# An antibody Fv against a HicA family toxin

The starting design was an antibody Fv, set against a type II toxin-antitoxin system HicA family toxin from Acidobacteriota. It sat on the toxin's β-strands, held by the loops of its heavy chain (HC), with the light chain (LC) at the margin.

Target sequence: MSLTEKQKRLLRTIVAEPAMADAKFGELQRLLTALGAKSIRGESGQMAFALPDGVLLALSWPNSQDAVRGYQLASLSQALRRAGLAEK

Starting design: VH: QVQLVQSGAEVKKPGSSVKVSCKASGGSFSDEAISWVRQAPGQGLEWMGGIIPGFGYANYAQKFQGRVTITADESTSTAYMELSSLRSEDTAVYYCARGQLDLSDPDIIRLQAFDIWGQGTTVTVSS VL: QSALTQPASVSASPGQSITISCTGTSSNIGRYNSVSWYQQHPGKAPKLLIFDVSKRASGVSHRFSGSKSGNTASLTISGLQAEDEADYYCASSAGIFQLVFGTGTKVTVL

Predicted starting complex, target first:
Amino acid sequence: MSLTEKQKRLLRTIVAEPAMADAKFGELQRLLTALGAKSIRGESGQMAFALPDGVLLALSWPNSQDAVRGYQLASLSQALRRAGLAEK
Amino acid sequence: QVQLVQSGAEVKKPGSSVKVSCKASGGSFSDEAISWVRQAPGQGLEWMGGIIPGFGYANYAQKFQGRVTITADESTSTAYMELSSLRSEDTAVYYCARGQLDLSDPDIIRLQAFDIWGQGTTVTVSS
Amino acid sequence: QSALTQPASVSASPGQSITISCTGTSSNIGRYNSVSWYQQHPGKAPKLLIFDVSKRASGVSHRFSGSKSGNTASLTISGLQAEDEADYYCASSAGIFQLVFGTGTKVTVL
Repeated sequence: MSLTEKQKRLLRTIVAEPAMADAKFGELQRLLTALGAKSIRGESGQMAFALPDGVLLALSWPNSQDAVRGYQLASLSQALRRAGLAEK
Repeated sequence: QVQLVQSGAEVKKPGSSVKVSCKASGGSFSDEAISWVRQAPGQGLEWMGGIIPGFGYANYAQKFQGRVTITADESTSTAYMELSSLRSEDTAVYYCARGQLDLSDPDIIRLQAFDIWGQGTTVTVSS
Repeated sequence: QSALTQPASVSASPGQSITISCTGTSSNIGRYNSVSWYQQHPGKAPKLLIFDVSKRASGVSHRFSGSKSGNTASLTISGLQAEDEADYYCASSAGIFQLVFGTGTKVTVL
């Protein structure tokens, strides 16, 4: 599945400047799905992802319209780099 | 409501392998962990490993690394545990158990507790 | 990972209270608030009593309570009854998708 131009911009921002990313959980979930991630739903607005190389991360949110917190975006940036997805 | 039903008892010879199944009904199979826990006669509970079916991600206790393989089939809601190179000390009851995952830390996925247990499968290893 | 240490057995008369200790390390009990306790009657699968250190599972009597301090967790059974005679196991998270059980405690009701 290829990324849209909006998704490419979001990916680049998350990787380069995660503190500058302004993303709702739904946008991040769609991006991660487009990158080939699998997901499971956790308790109380938590979700975990397995990136294609088996890199695991968890995100939390009250609902899909809420912005994801900065420290989680930093963790996501590191996970994307470890999975080799930073240049997509 | 949620139930785990395991395959029947097995008698095996040393050096062979055994594969035990654990079928889940009710609940969300893909989103929860299924673990395998064994108990030798007169002994305590021993966590062998587990799988997150939605990821196909399995992890194992160090003691069993290399001899155990845990898999899941989402289409049938069934988890499997295969133990190879069987020895007499592998004679035990093998339980599957479902548990919640702690996802509060973004870098670490943790097992919490096992709220649903299968009925157990007795595996006897004798010559 | 070494098993969590529990006393091998504890005995008391009906109506008394008992406490079962479960000692681990700073890498499991000391690090995570994930201690769980299980009751097992002979020939049966274990049953969850306590999760997240002190929360009772659905339908579990208030006679069962859990706590921890440092690297040691405790299960207290108050008002001991004959049906409480069983084996008891603690468990804790021990890292990424890792769990360890305690050695087990046989409770005898005198």

Numbering runs sequentially along each chain, and residues without an HC or LC label belong to the target. All structures and outcomes here were computed, and none was measured.

In CDR-H1, HC Asp31 lay against Ile40 and Arg41 and hydrogen-bonded to the Arg41 backbone. In CDR-H2, HC Ile52 met Ile40, HC Tyr57 met Leu56, and HC Phe55 spread across the strands. CDR-H3 added packing from HC Leu103 and HC Ile109, and a backbone hydrogen bond between HC Pro106 and Ala58. Each step was compared with the incumbent, the best design up to that point.

## The heavy-chain loops on the strands

Step 1 was HC p.Ser104Ile/p.Ile109Leu, in CDR-H3. The serine had grazed Gln46, and the isoleucine had rested on Leu56. The variant ranked lower, and its position on the toxin was uncertain. Added bulk at 104 or altered branching at 109 may have disturbed the loop, but the pair could not be separated.

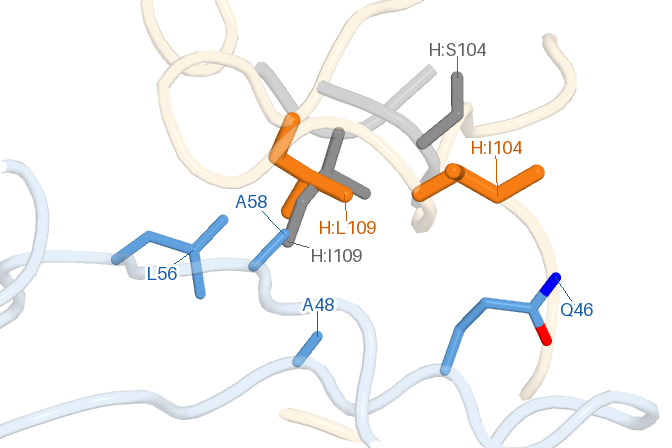
HC p.Ser104Ile/p.Ile109Leu near Gln46, Ala48, Leu56 and Ala58, with old side chains gray, new ones orange and target residues blue. The close-ups each come from a single predicted structure, whose polar contacts are dashed; the discussion ignores those that don't recur across predictions.

In step 2, HC p.Asp31Val/p.Asp105Asn replaced the aspartate bonded to the Arg41 backbone and another that only brushed Ala58. The result was a predicted loss, with no reliable placement. Valine's side chain cannot hydrogen-bond, which offered one explanation, although the mutation at 105 could also have mattered.

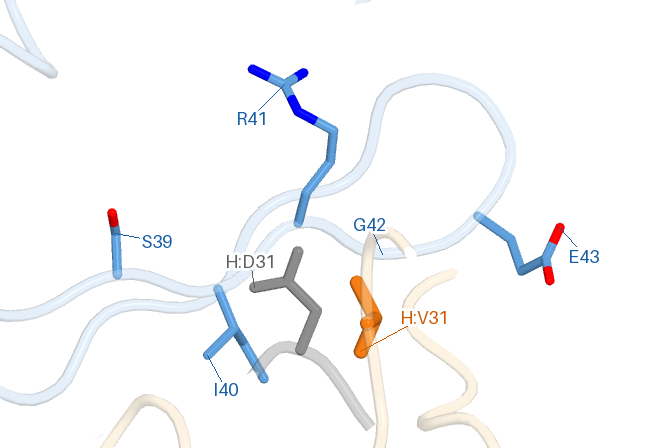
HC p.Asp31Val, laid onto the earlier design's pose, beside Ile40 and Arg41.

Step 3, HC p.Phe55Tyr, added a hydroxyl to the ring that covered Lys38, Ser39, Ile40, Ala48, Phe49, Ala50 and Leu56. This design ranked lower and could not be docked with confidence. The patch was largely nonpolar, so the hydroxyl may have lacked room or a partner to replace the water it shed.

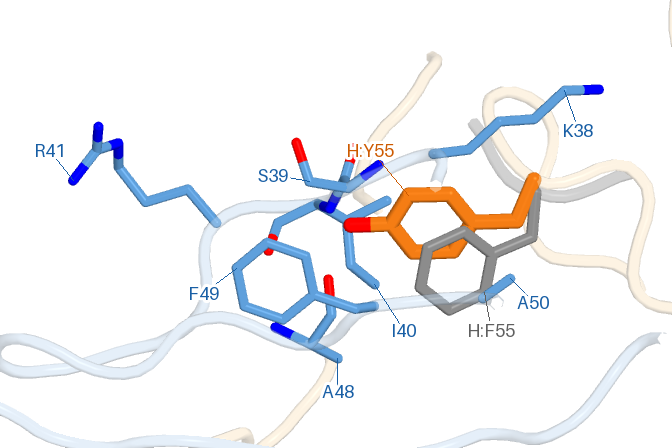
HC p.Phe55Tyr, overlaid on the earlier pose, with Lys38, Ile40, Ala48 and Ala50.

Step 4 tried HC p.Ser30Val, at a CDR-H1 residue that just reached Ile40. A predicted loss followed, and the arrangement of the complex was in doubt. So faint a contact did not explain it, though a branched, nonpolar side chain might have suited the loop poorly.

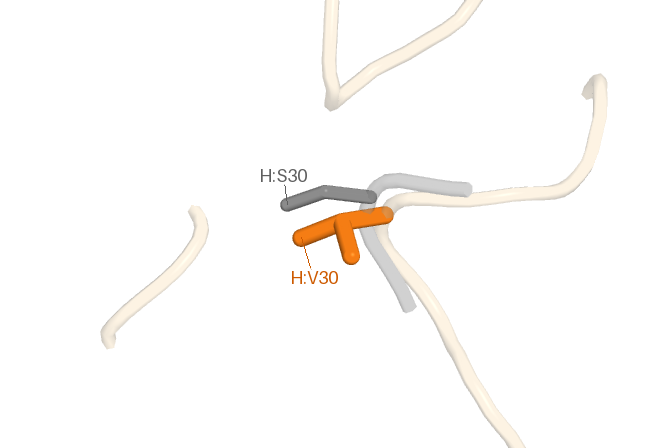
HC p.Ser30Val, with no target residue close enough to draw.

## CDR-H3 and its neighbours

Step 5 introduced HC p.Ile108Gln, where the isoleucine had made no consistent contact with the toxin. It ranked higher and became the incumbent. The glutamine made none either, but HC Pro106 now packed against Tyr71 and HC Asp107 hydrogen-bonded to Ser75, both on a target helix. The effect was probably indirect, with a polar residue at 108 letting the loop settle toward that helix.

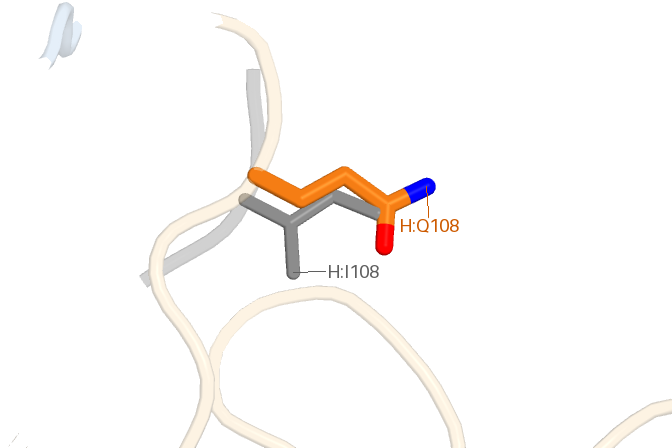
HC p.Ile108Gln, with no target residue near enough to appear.

Step 6 combined HC p.Asp31Asn/p.Leu103Phe. The aspartate had held Ile40 and Arg41, while the leucine had lain over Gln46, Met47 and Ala48. The pair ranked below the incumbent. HC Asn31 kept only Ile40, and HC Phe103 touched Ile40, Gly42, Gln46 and Ala48. HC Ile109 gained Ala48, but HC Ile52 lost Ile40, and HC Pro106 lost both its Ala58 bond and its packing on Ser75. The larger ring may have displaced the loops, or the missing Arg41 bond may have loosened them.

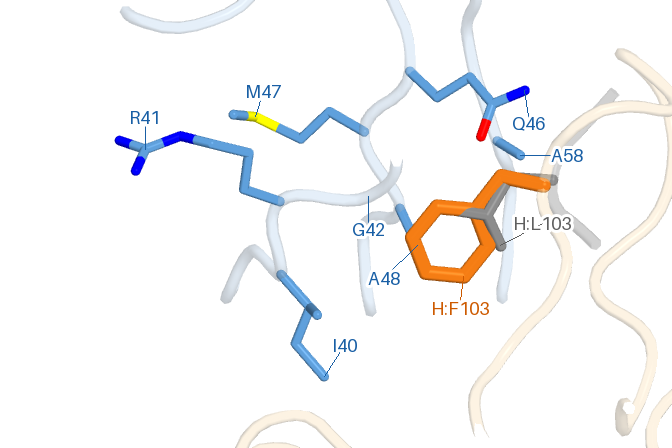
HC p.Leu103Phe among Ile40, Gly42, Gln46 and Ala48.

In step 7, HC p.Asp107Asn removed the charge from the residue bonded to Ser75. The ranking was essentially unchanged, and the incumbent stayed. Asparagine kept the hydrogen bond, suggesting that this contact did not need a negative charge.

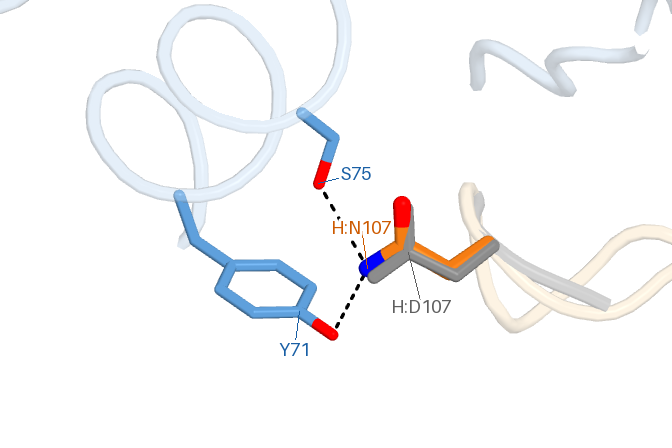
HC p.Asp107Asn beside Tyr71 and Ser75.

Step 8 was HC p.Gly54Glu/p.Pro106Ile. The CDR-H2 glycine had skimmed Lys38 and Ile40, and the proline had joined its Ala58 backbone bond to packing on Tyr71 and Ser75. The predicted loss was large, and no dependable complex emerged. Glycine allows unusual backbone angles and proline restricts them, so either replacement could have reshaped a loop.

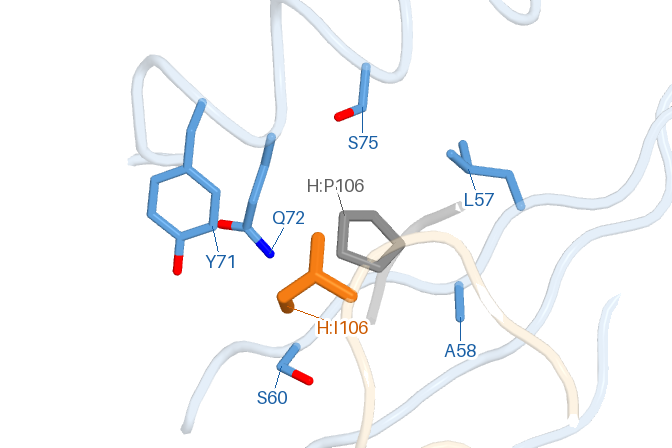
HC p.Pro106Ile near Ala58, Tyr71 and Ser75.

Step 9, HC p.Ile52Val/p.Leu103Val, shortened the side chain on Ile40 and the one over Gln46, Met47 and Ala48. It ranked far lower, without a trustworthy placement. Valine may have been too short to reach the strands from one position or both.

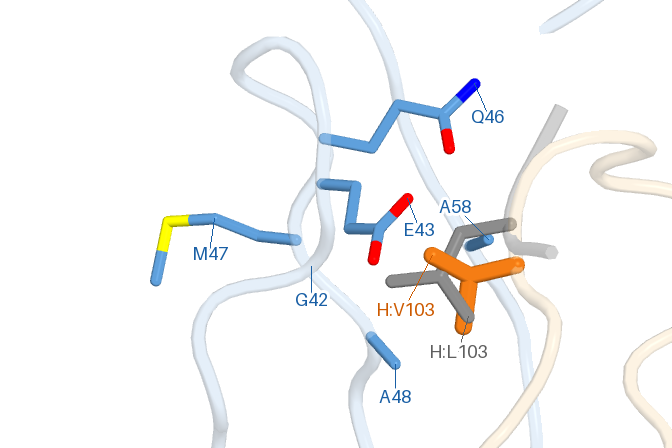
HC p.Leu103Val facing Gln46, Met47 and Ala48.

Step 10 made the single mutation HC p.Pro106Lys, at the residue bridging Ala58 and the helix at Tyr71 and Ser75. This brought a large predicted loss and left the docking unresolved. Lysine retained a backbone carbonyl that could accept a hydrogen bond, so the likelier cause was the loss of proline's compact, rigid ring. That would also fit step 8.

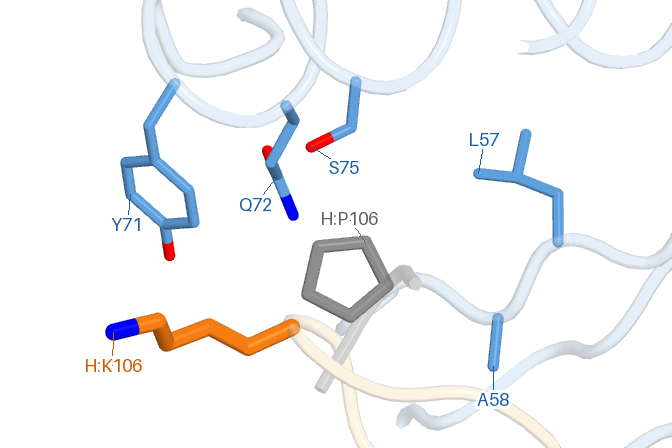
HC p.Pro106Lys with Ala58, Tyr71, Gln72 and Ser75.

In step 11, HC p.Asp107Leu put a nonpolar side chain in place of the hydrogen-bond partner of Ser75. It gave a predicted gain and was carried forward. The leucine lay against Ser75 and Gln78, and HC Ile109 picked up Leu57 and Ala58. The hydrogen bond was evidently dispensable. The loop may have seated better without an aspartate or asparagine here, though the contacts did not establish why.

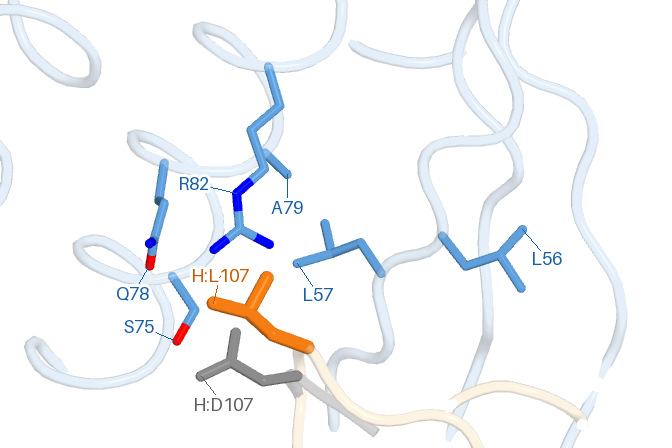
HC p.Asp107Leu alongside Ser75, Gln78, Ala79 and Arg82.

## The light-chain edge and the rim

Step 12 moved to CDR-L3 with LC p.Ile96Thr, where the isoleucine had made only glancing contact with Leu56. The variant ranked level with the incumbent and was not kept. Threonine had no lasting contact, and HC Ile109 lost Leu57. Neither interaction seemed to carry much weight.

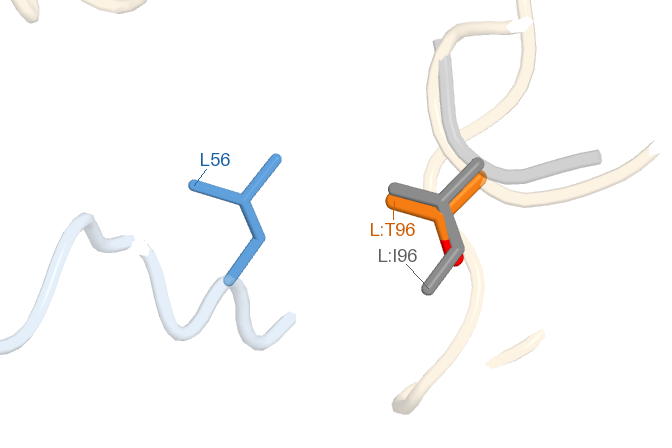
LC p.Ile96Thr near Leu56.

Step 13 paired HC p.Asp31Glu/p.Leu107Tyr, lengthening the acid at Ile40 and Arg41 and enlarging the residue on Ser75 and Gln78. It ranked far lower, and its orientation could not be trusted. Glutamate may have overshot the Arg41 backbone, or tyrosine may have crowded the helix.

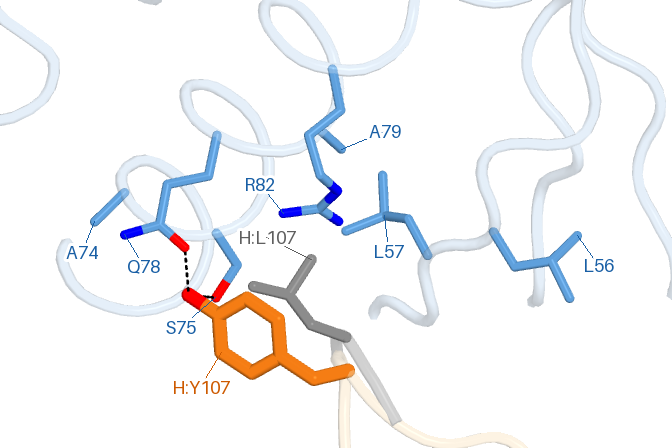
HC p.Leu107Tyr near Ser75, Gln78, Ala79 and Arg82.

## The strand face and the adjoining helix

Step 14 was HC p.Phe55Leu/p.Gln100Ile. The phenylalanine had spanned the strands from Lys38 to Leu56, while the CDR-H3 glutamine had hardly reached Glu43. The combination ranked higher and became the incumbent. HC Leu55 kept Lys38, Ser39, Ile40, Ala48, Phe49 and Ala50, giving up Leu56, and HC Ile100 made no stable contact. An aromatic ring was therefore not required at 55. Leucine may have fitted more easily, or isoleucine may have steadied CDR-H3, but neither was tested alone.

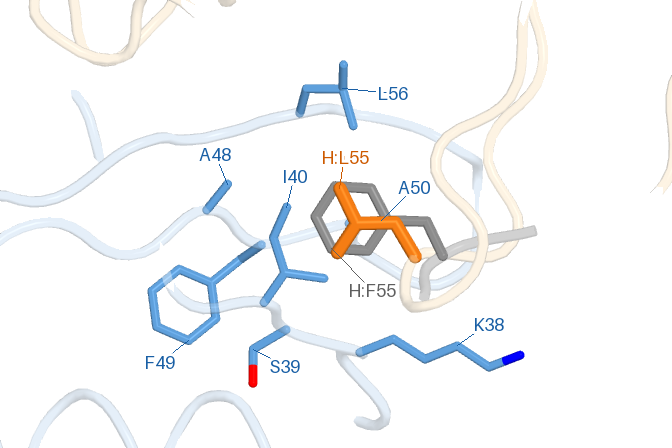
HC p.Phe55Leu over Lys38, Ile40, Ala48, Phe49 and Ala50.

In step 15, HC p.Leu107Ser trimmed a side chain that by then touched Ser75, Gln78 and Ala79. There was no clear predicted change, so leucine stayed. Serine made no persistent contact, which implied that leucine's packing was worth little in this design. The gain in step 11 may have owed more to removing aspartate's shape than to adding a nonpolar surface.

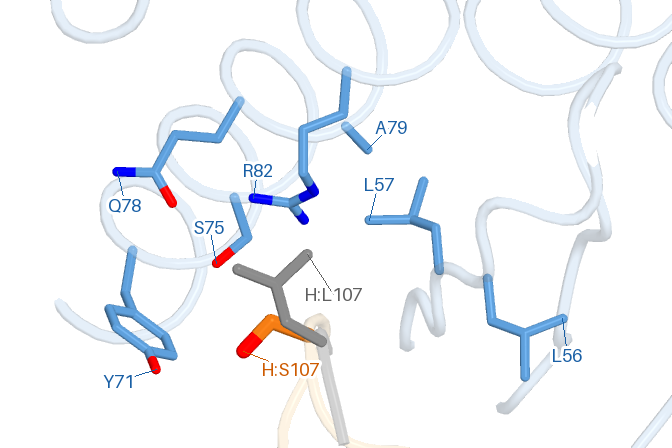
HC p.Leu107Ser opposite Ser75, Gln78 and Ala79.

Step 16, HC p.Ile109Tyr, enlarged the residue resting on Leu56 and Ala58. The outcome was a large predicted loss. Yet the tyrosine touched Ala48, Leu56, Leu57 and Ala58 and hydrogen-bonded to the backbones of Phe49 and Leu57, while the HC Leu103 backbone gained a bond to Gln46. Elsewhere, HC Asp31 lost its Arg41 bond and HC Leu103 lost Ala58. The ring may have wedged in at its neighbours' expense, so a richer set of local contacts was a poor guide.

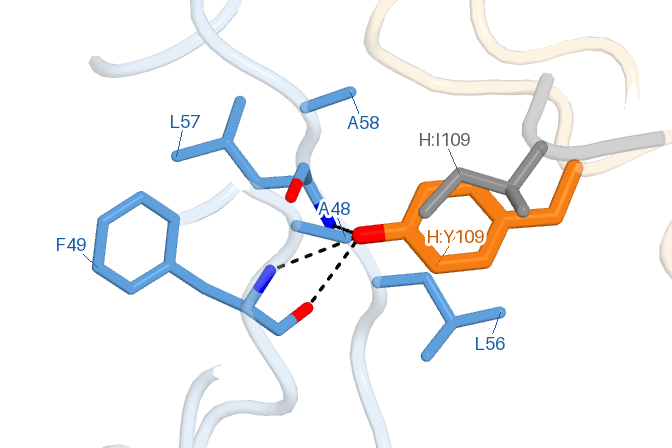
HC p.Ile109Tyr among Ala48, Phe49, Leu56, Leu57 and Ala58.

Step 17 joined HC p.Leu55Tyr/LC p.Ile96Val. The leucine had covered the patch around Ile40 and Ala48, and the isoleucine had brushed Leu56. The variant ranked far below the incumbent. The Fv shifted, leaving HC Tyr55 on only Ile40, Ala50 and Leu56, and LC Val96 without steady contact. HC Asp31 gained Ser39 and traded its original Arg41 bond for a salt bridge and a backbone-to-backbone bond, while HC Tyr57 lost Leu56 and HC Leu103 lost Ala58. Tyrosine was the likelier cause, since it had ranked lower alone in step 3 and LC position 96 had tolerated threonine.

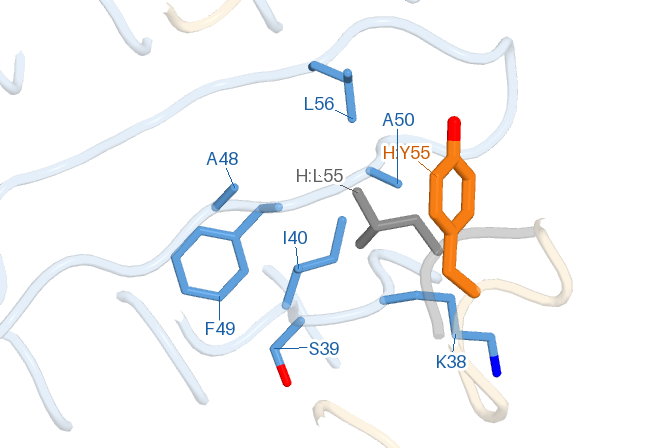
HC p.Leu55Tyr with Lys38, Ile40, Ala50 and Leu56.

## What the target wants from a binder

The best design came from step 14 and carried HC p.Phe55Leu/p.Gln100Ile/p.Asp107Leu/p.Ile108Gln. It ranked far higher than the start, with a confidently modelled interface.

Final design: VH: QVQLVQSGAEVKKPGSSVKVSCKASGGSFSDEAISWVRQAPGQGLEWMGGIIPGLGYANYAQKFQGRVTITADESTSTAYMELSSLRSEDTAVYYCARGILDLSDPLQIRLQAFDIWGQGTTVTVSS VL: QSALTQPASVSASPGQSITISCTGTSSNIGRYNSVSWYQQHPGKAPKLLIFDVSKRASGVSHRFSGSKSGNTASLTISGLQAEDEADYYCASSAGIFQLVFGTGTKVTVL

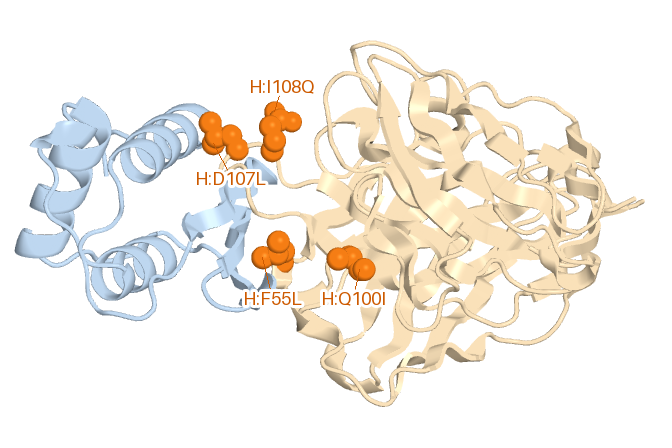
The whole final complex, with the target pale blue, the binder pale orange and side chains that differ from the start as orange spheres.

The predictions favored moderate-sized nonpolar side chains over the toxin's strands. HC Leu55 covered the patch around Ile40, Ala48 and Ala50, with HC Ile52 also on Ile40. HC Leu103 lay on Gln46, Ala48 and Ala58, and HC Ile109 on Leu56 and Ala58, beside HC Tyr57 on Leu56. At one edge, HC Asp31 bonded to the Arg41 backbone. Every variant replacing it ranked lower, although each carried a second mutation.

Toward the helix, the predictions favored proline at HC 106, bonded to Ala58 and packed against Tyr71 and Ser75. At HC 107, leucine ranked above aspartate, and serine did about as well as leucine. Glutamine was preferred to isoleucine at HC 108 despite making no steady contact, while LC 96 appeared to matter little.

The clearest things to avoid, by these predictions, were tyrosine at HC 55 or 109, valine at HC 30 and loss of the proline at HC 106. Paired mutations also cast doubt on enlarging or shortening HC Leu103. Extra hydrogen bonds or a new salt bridge brought no predicted gain where the surrounding fit was disturbed.